The target is a nitrilase from leotiomyceta.

Target sequence: MSSSSKVRVAVTQAEPVWLDLAGAVKKTCDLIQEAAQEGAQLIAFPECWIPGYPCWIWTRLVDFDLNVKYIKNSIKLNSPEMKTIQKCALENNITVSLGFSENDNDSIYIAQAMIGADGEIKTHRRR

Starting antibody Fv, with its heavy chain (HC) and light chain (LC) each numbered sequentially: VH: QVQLVQSGAEVKKPGSSVKVSCKASGGTSSMYLISWVRQAPGQGLEWMGRILMMFDTTNYAQKFQGRVTITADKSTSTAYMELSSLRSEDTAVYYCARIPLRPYHPYLEFEYWGQGTLVTVSS VL: DIQMTQSPSSVSASVGDRVTITCRASQGIDDGLAWYQQTPGKAPKLLIYAADSLYSGVPSRFSGSGSGTDFTLTISSLQPEDFATYYCQQTYGEPDTFGPGTKVDIK

Predicted complex (target, then binder):
């Protein structure tokens, strides 16, 4: 008999850790663990959760230091940082919908990944 | 609710400096600018500069470049504006204002304002 | 720098009157325009942003219009608490610049 199609879902209301990749990964894993302890089967993080949405890019502010920090703290898909989040999903047996800024050879993409409870990336897309 | 509370009025001698504080409270976002604007008696509004609180990056109006320094203490959510080499023409009410930065929002409107700090420069 | 002008410099009006204030930018600023109200002895407060967007909590008698270089603030039915000076500001980019203000006297 197939199981129910119902899924308990958590959606984060927390503020991201701005332009701090290591801190953002830690907070992401803390929230994943908290959601799993509360019985969630899926946790969703918003667009550009890592390292925060670069709100200033919509304005005519010019700040080269800020832009460099943004690139340096955008997560690479094949990276120890992403592996840490995948491990966190596995250890907590929870599916993760992750919005992030993807660094691919210093090109920045708005990206989303679905990480299964087995720790494997199931989908990955860029805008 | 977001509130901006400024330090009290000051009386200064020409040639000295003044440092005005602006403490932000309330709100849920850490991504905002604090701008400083002054208003001489009977005059309009004059932008002095701003700081992006999270990252301490600043931009100053050219008129004040070299005399104004804007700093932040993120642990207390407080911005500071220091104006040096004061003259009688610097007598004004000094305001801080907060500009939240949001996705898909290309505008820099001053959403919240401090109550103002009167700085009087006289001999 | 983007220079802002306003007209009229002052207006006297009665409660219930329609008041119109104009603002002009020295170059195109799209809809990057805000309007502020300042009562004597108080800080300015935001009324309108993005040329025509009413800020939360501002009475609906206030409206904004325009784009490019020419902008208008309208008070559809003046109330006693609307005695103030009104400033436009280009919010397009730095350095921030304000119009010189329009004083509205209520009789």
């Amino acid at each position: 008999m197939s199981s129910s199609s119902k899924v308990r879902v958590a959606v984060t209301q927390a503020e991201p850790v701005w332009l701090d990749l290591a801190g953002a990964v830690k907070k992401t894993c803390d929230l994943i663990q908290e959601a799993a302890q509360e019985g969630a089967q899926l946790i969703a993080f918003p667009e550009c959760w890592i390292p925060g949405y670069p709100c200033w890019i919509w304005t005519r502010l010019v700040d080269f230091d800020l832009n460099v920090k943004y690139i340096k703290n955008s997560i690479k898909l094949n990276s120890p940082e992403m592996k840490t989040i995948q491990k966190c999903a596995l250890e907590n047996n929870i599916t993760v919908s992750l919005g992030f800024s993807e660094n691919d050879n210093d090109s920045i993409y708005i990206a989303q990944a679905m990480i299964g409870a087995d720790g494997e990336i199931k989908t990955h897309r860029r805008r | 609710q977001v509130q901006l509370v400024q330090s009290g009025a000051e009386v200064k001698k020409p040639g000295s400096s003044v440092k005005v504080s602006c403490k932000a409270s309330g709100g849920t976002s850490s991504m905002y600018l604090i701008s400083w604007v002054r208003q001489a008696p009977g005059q309009g509004l004059e932008w002095m500069g701003r700081i992006l609180m999270m990252f301490d990056t600043t931009n100053y109006a050219q008129k004040f470049q070299g005399r104004v320094t804007i700093t932040a203490d993120k642990s207390t959510s407080t911005a500071y504006m220091e104006l040096s080499s004061l003259r009688s023409e610097d007598t004004a009410v000094y305001y801080c204002a907060r500009i939240p930065l949001r996705p898909y929002h290309p505008y820099l409107e001053f959403e919240y304002w401090g109550q103002g700090t009167l700085v009087t420069v006289s001999s | 720098d983007i220079q802002m002008t306003q007209s009229p410099s002052s207006v006297s009006a009665s409660v219930g009157d329609r008041v119109t204030i104009t603002c002009r930018a020295s170059q195109g600023i799209d809809d990057g325009l805000a309007w502020y109200q300042q009562t004597p002895g108080k800080a300015p407060k935001l009324l309108i942003y993005a040329a025509d967007s009413l800020y939360s909590g501002v009475p609906s008698r206030f409206s904004g219009s325009g784009s490019g270089t020419d902008f208008t603030l309208t008070i559809s039915s003046l109330q006693p608490e609307d005695f103030a000076t009104y400033y436009c500001q280009q919010t397009y980019g730095e350095p921030d610049t304000f119009g010189p203000g329009t004083k509205v006297d209520i009789k």

All structures and outcomes here come from computer prediction rather than measurement, so real binding may differ.

## Candidate 1

HC T57->P / HC Y104->H / LC Y92->D: good idea or bad idea for binding?

Prediction: Good idea, modelled affinity rises. In CDR-H3, HC Y104 rested on the target's W58, whereas histidine lies against Y53 and hydrogen-bonds to E47, an acid well suited to its ring NH. HC P57 gives up threonine's hydrogen bond to target D63, and LC D92 holds target R60 through a backbone hydrogen bond. The histidine is a plausible source of the gain, though it isn't tested alone. This candidate becomes the parent.

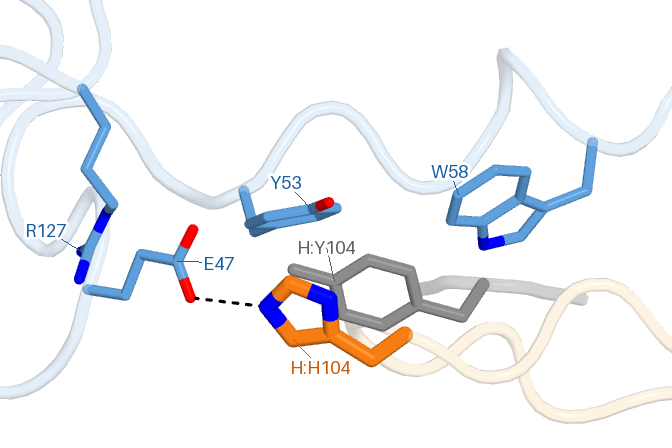
HC Y104->H near target E47, Y53 and W58, with the old side chain gray, the new one orange and target residues blue. Here and below, any dashes link polar atoms that lie close in one sampled model; the text counts only contacts that most of the models share.

## Candidate 2

What's the binding outcome of HC T58->L / HC L108->V?

Prediction: A large reduction. In the parent, HC T58 only grazes target L61, while HC L108 sits against target W58 and T59. Valine may be too short to fill that space, but the model cannot place this candidate reliably, so the cause is uncertain.

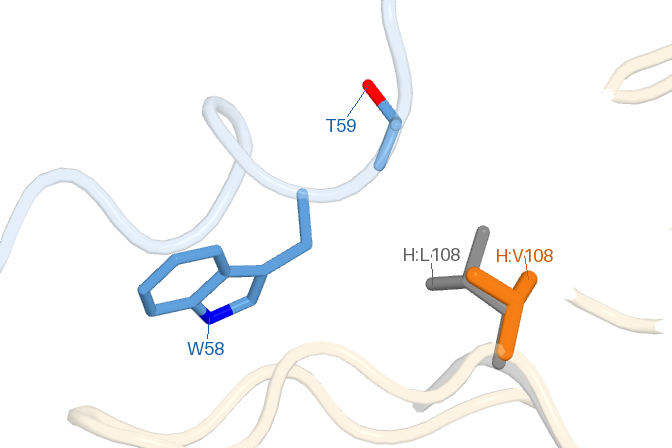
HC L108->V laid onto the parent's pose, beside target W58 and T59.

## Candidate 3

How does HC S30->P / HC M54->V / HC H104->Y compare with the parent?

Prediction: It probably underperforms. Proline has neither a hydroxyl nor a backbone NH, so HC P30 touches target E15 and W18 without serine's hydrogen bonds to E15. HC V54 still meets target W18. HC Y104 swings back to target W58, abandoning E47, and neighboring HC H105 loses its backbone hydrogen bond to W58.

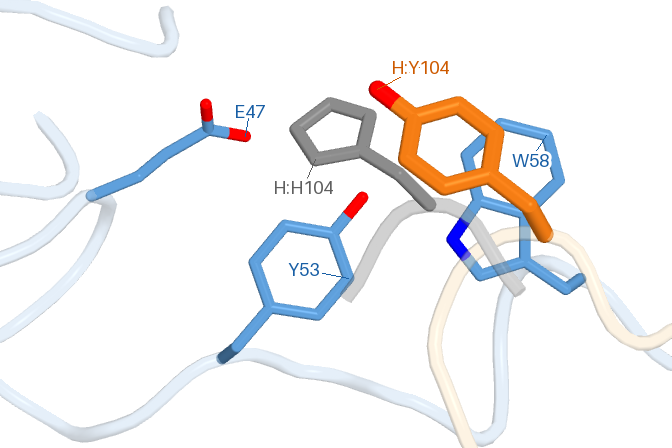
HC H104->Y with target E47, Y53 and W58.

## Candidate 4

How does HC M54->V / HC H104->Y change affinity for the target?

Prediction: Probably lowers it. With HC S30 left intact, the previous candidate's proline isn't needed to explain a decline. HC V54 keeps contact with target W18, while HC Y104 only brushes W58, and the bonds to target E47 and W58 disappear again. That points toward the tyrosine, without clearing the valine.

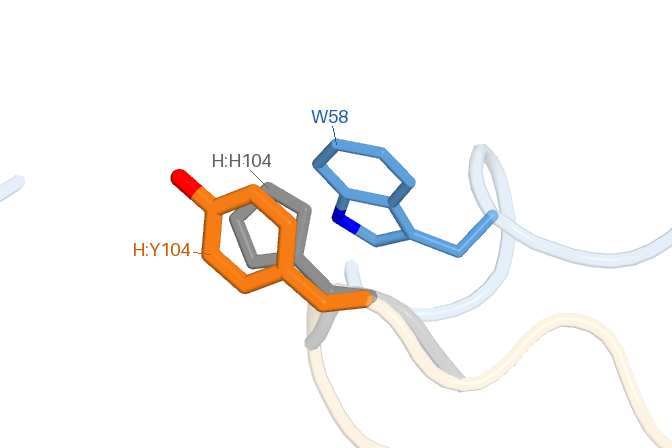
HC H104->Y near target W58, with the old binder laid onto the new pose.

## Candidate 5

Is HC M53->P / HC M54->F a good or bad idea for binding?

Prediction: A good one, with higher affinity expected. HC F54 replaces a flexible methionine against target W18, and two aromatic rings can offer each other a broad contact surface. Position 53 has no lasting target contact either way, though proline may stiffen CDR-H2. Nearby, HC S30 adds a hydrogen bond to target W18 and HC M31 reaches target C55, while a few contacts elsewhere fall away. Both mutations carry forward in the new parent.

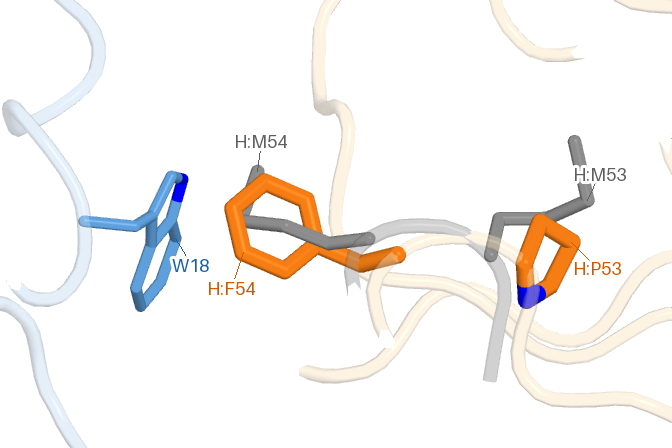
HC M53->P / HC M54->F beside target W18.

## Candidate 6

What happens to binding with HC S29->G / HC T58->I / HC L108->V?

Prediction: A steep reduction, and no dependable pose to inspect. HC S29 and T58 were only at the fringes of target E15 and L61, but HC L108 lay against target W58. Valine at 108 has now been in two unplaceable candidates, although both also put a hydrophobic residue at 58.

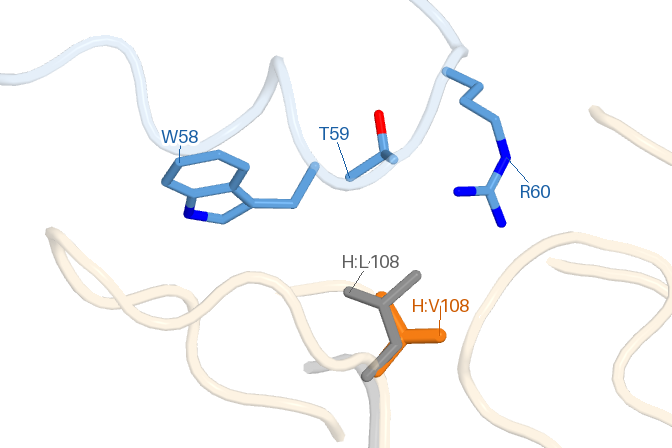
HC L108->V laid onto the parent's pose, near target W58, T59 and R60.

## Candidate 7

How does HC L52->W / HC L108->F measure up against the parent?

Prediction: It probably falls short. HC W52 reaches target W56, L61 and L66, where leucine made only glancing contacts. HC F108 leaves target W58 for T59, R60 and L61. Meanwhile, HC R50 loses a hydrogen bond to the target's T59 backbone, and HC L33 slides from T59 to L61. The bulky rings may gain their contacts by disturbing a fit that already worked.

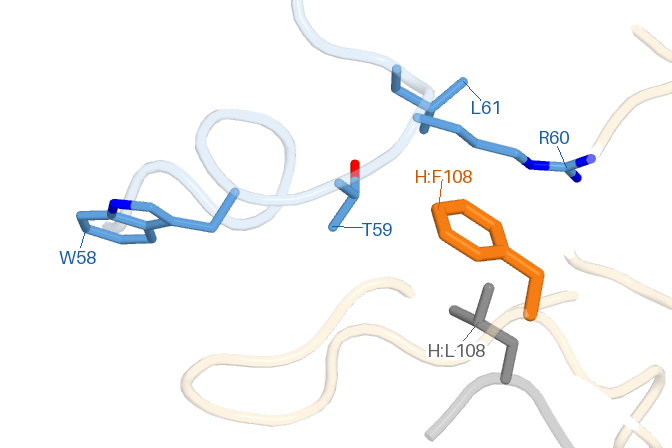
HC L108->F with target W58, T59, R60 and L61.

## Candidate 8

What does HC L33->V / HC P57->V / HC H104->Y do to affinity?

Prediction: Probably lowers it sharply. The shorter HC V33 loses target T59, and HC V57 gives up proline's contact with target L61 to skim D63. HC Y104 once more trades target E47 and Y53 for W58. With all three loops of the heavy chain loosened or shifted, the damage may be cumulative.

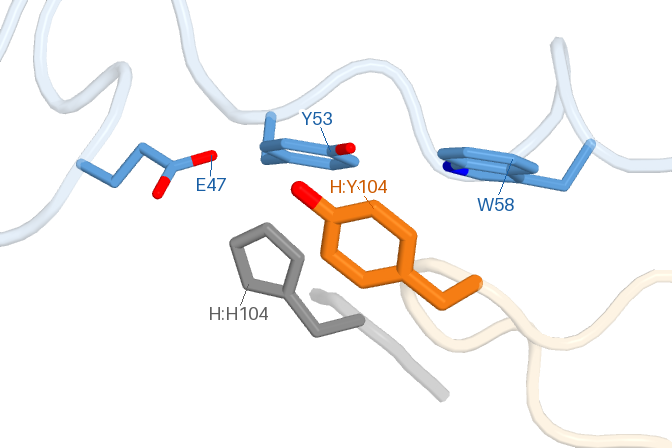
HC H104->Y among target E47, Y53 and W58.

## Candidate 9

HC T28->Y / HC L33->T / HC R102->A: good or bad for binding?

Prediction: Bad; computed binding drops steeply, and the pose is too uncertain to read. HC T28 hardly met target E15. Threonine at 33 shrinks the nonpolar surface that lay on target T59. HC R102 bonded to target W58 through its backbone, which alanine could also do, so that contact alone offers no explanation.

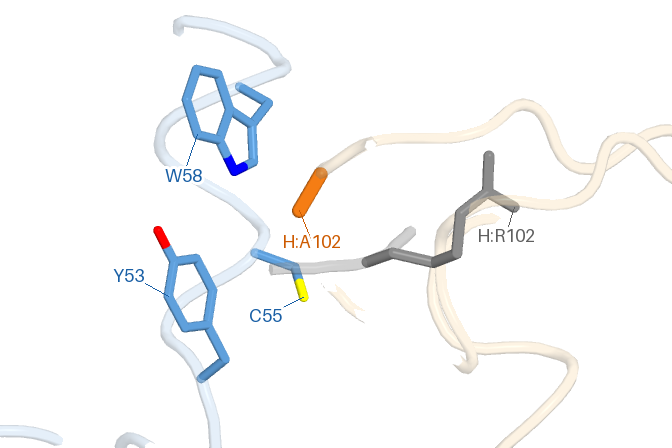
HC R102->A near target Y53, C55 and W58.

## Candidate 10

What's the binding outcome of HC M31->V / HC P57->D?

Prediction: A large reduction, with no trustworthy pose. HC M31 spans target W18, C55 and W56, a reach valine is unlikely to match. HC D57 would put a negative charge where proline touched the target's hydrophobic L61, close to its acidic D63. Either could be costly.

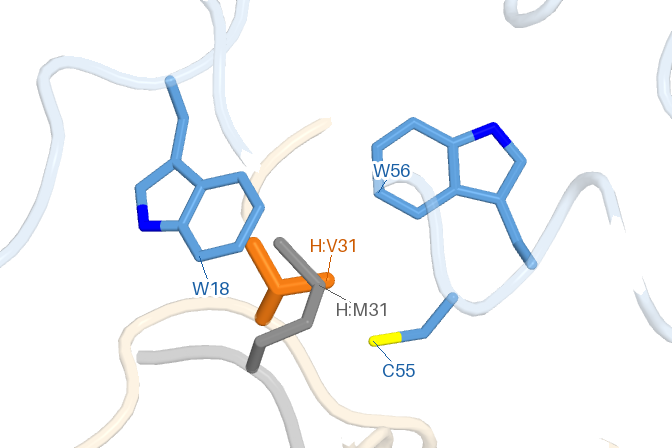
HC M31->V with target W18, C55 and W56.

## Candidate 11

How does HC F55->Y / HC P103->A fare against the parent?

Prediction: It probably does worse. HC F55 nestles among target L19, W56 and L66. Tyrosine keeps L66 but turns toward D65 and K69, perhaps because its hydroxyl prefers polar company. HC A103 still touches target Y53, as proline did. The hydrogen bonds from HC R50 to target T59 and from HC H105 to target W58 also go.

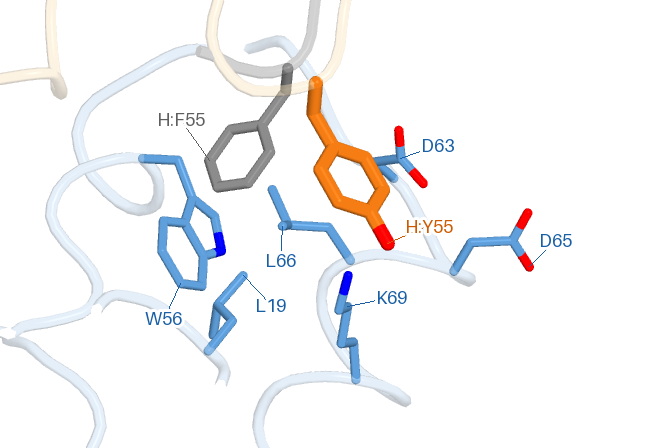
HC F55->Y with target L19, W56, D65, L66 and K69.

## Candidate 12

How does HC S30->G / HC F55->T / LC E94->D change affinity?

Prediction: Probably weakens it. HC G30 retains the backbone bond to target E15, but has no hydroxyl for E15 or W18. HC T55 touches only target L66, letting go of L19 and W56, which suggests it is too small for this patch. LC D94 drops contacts that were already faint.

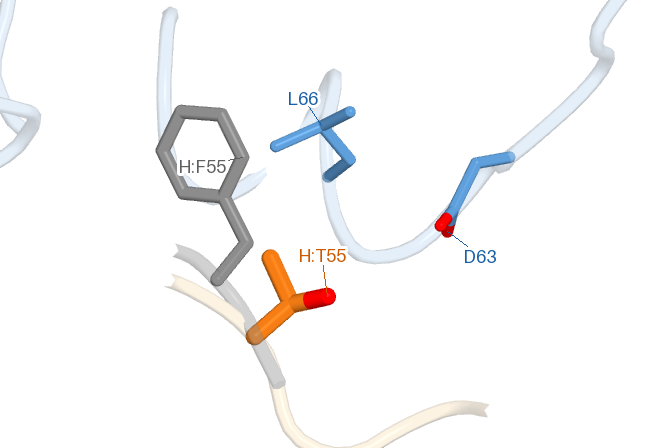
HC F55->T near target D63 and L66, with the old binder laid onto the new pose.

## Candidate 13

Is HC L108->R / LC D92->N a good or bad move for binding?

Prediction: A bad move; modelled binding drops. HC R108 swaps leucine's nonpolar contact with target W58 for a hydrogen bond to its backbone, but HC H105 loses its own bond to that residue. LC N92 no longer hydrogen-bonds to target R60. Removing an acid and adding a base near that arginine may also be unfavorable.

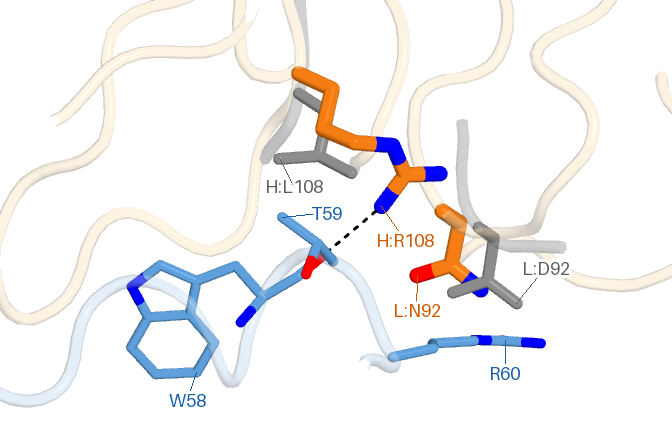
HC L108->R / LC D92->N beside target W58, T59 and R60.

## Candidate 14

What becomes of binding with HC S30->P / HC F55->L / HC T58->P?

Prediction: A major reduction. HC P30 forfeits serine's hydrogen bonds to target E15 and W18. HC L55 touches target W18 and L19 but loses W56 and L66. HC P58 makes no stable contact and may reshape CDR-H2, where HC D56 now approaches the like-charged target D63. A new salt bridge from HC K74 to target E15 apparently cannot compensate.

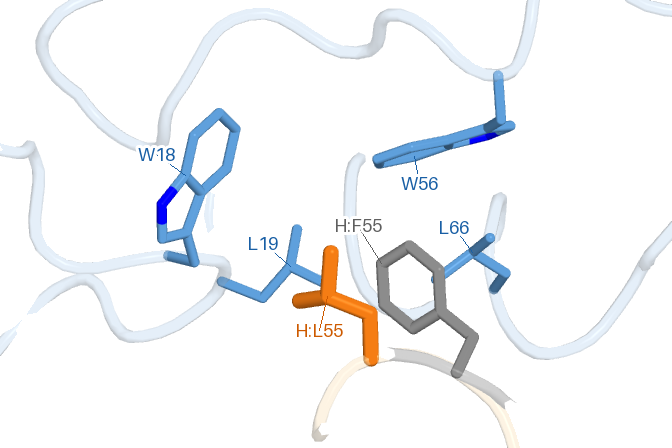
HC F55->L with target W18, L19, W56 and L66.

## Candidate 15

How does HC S30->A / HC T58->S / HC L101->I compare with the parent?

Prediction: It probably underperforms by a wide margin. HC A30 loses its hold on target E15 and W18, and HC S58 sits clear of the target. HC I101 keeps target C55 and T59 and adds W58. The whole pose shifts, bringing HC R50 into a salt bridge with target D63 but pulling HC M31 off target W56. Losing the serine anchor at 30 may contribute to that drift.

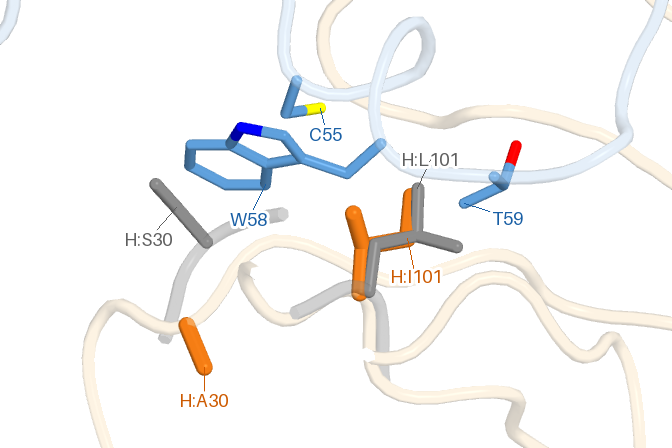
HC L101->I / HC S30->A with target C55, W58 and T59, the old binder laid onto the new pose.

## Candidate 16

How does HC P57->M / HC T58->K affect affinity?

Prediction: Probably raises it. HC M57 keeps proline's contact with target L61 and extends to D63, as a long, flexible, uncharged side chain can. HC L108 also regains target T59. HC K58 has no persistent target contact, so methionine is the more visible explanation, though the two aren't separated. This pair joins the parent.

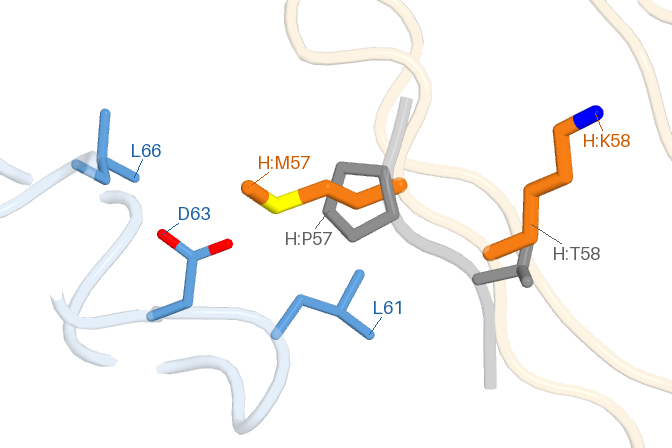
HC P57->M / HC T58->K near target L61, D63 and L66.

## Candidate 17

HC L101->I / LC D92->E: good idea or bad idea for binding?

Prediction: Bad idea; expected binding falls sharply. HC I101 touches target C55 and T59, just as leucine did. LC E92 loses the backbone bond to target R60, which now pairs with LC T91 and D96 but also comes near the positive HC R50. HC H105 loses its bond to target W58. These changes don't readily explain so large a drop from two conservative mutations.

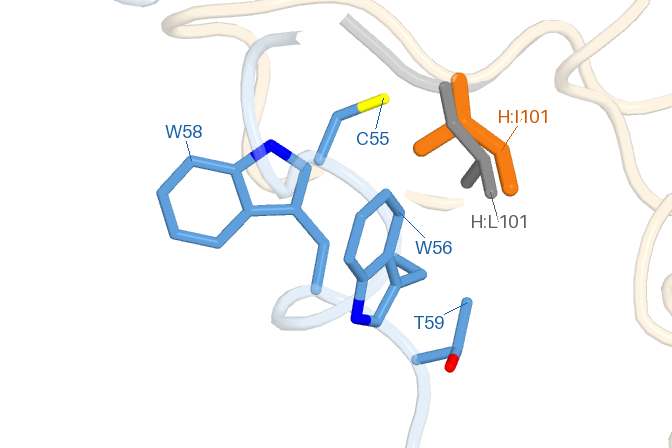
HC L101->I with target C55, W56, W58 and T59.

## What this target wants

The best design is candidate 16, which is predicted to bind far better than the start and has a confidently modelled interface. It carries HC M53->P / M54->F / T57->M / T58->K / Y104->H and LC Y92->D.

Final sequence: VH: QVQLVQSGAEVKKPGSSVKVSCKASGGTSSMYLISWVRQAPGQGLEWMGRILPFFDMKNYAQKFQGRVTITADKSTSTAYMELSSLRSEDTAVYYCARIPLRPHHPYLEFEYWGQGTLVTVSS VL: DIQMTQSPSSVSASVGDRVTITCRASQGIDDGLAWYQQTPGKAPKLLIYAADSLYSGVPSRFSGSGSGTDFTLTISSLQPEDFATYYCQQTDGEPDTFGPGTKVDIK

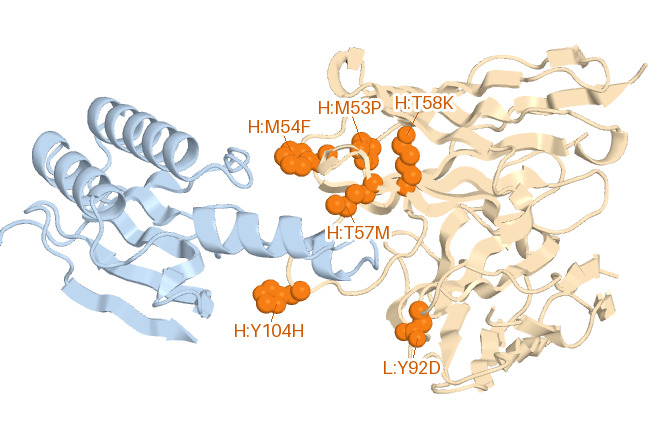
The final complex, with the target pale blue, the binder pale orange and side chains that differ from the start as orange spheres.

The predictions favor covering the target's hydrophobic surface with well-fitted nonpolar side chains. HC M31 spans target W18, C55 and W56, HC F54 meets W18, and HC F55 fills the patch of L19, W56 and L66. Leucines at HC 33, 52, 101 and 108, together with HC M57, cover much of the target's stretch from C55 to D63.

They also favor a few polar anchors: a small hydroxyl at HC 30 for target E15, histidine at HC 104 for E47 and Y53, and aspartate at LC 92 beside R60. CDR-H3 should keep the shape that lets HC R102 and H105 make backbone hydrogen bonds to target W58.

Since mutations came in groups, the cautions are inferences. The predictions argue against replacing HC S30 or F55, restoring tyrosine at HC 104, shortening HC M31 or L33, or placing an acid at HC 57 near target D63. Candidates with bulky rings at HC 52 and 108, valine at HC 108 or isoleucine at HC 101 also fared worse, and extra contacts did not make up for a disturbed fit.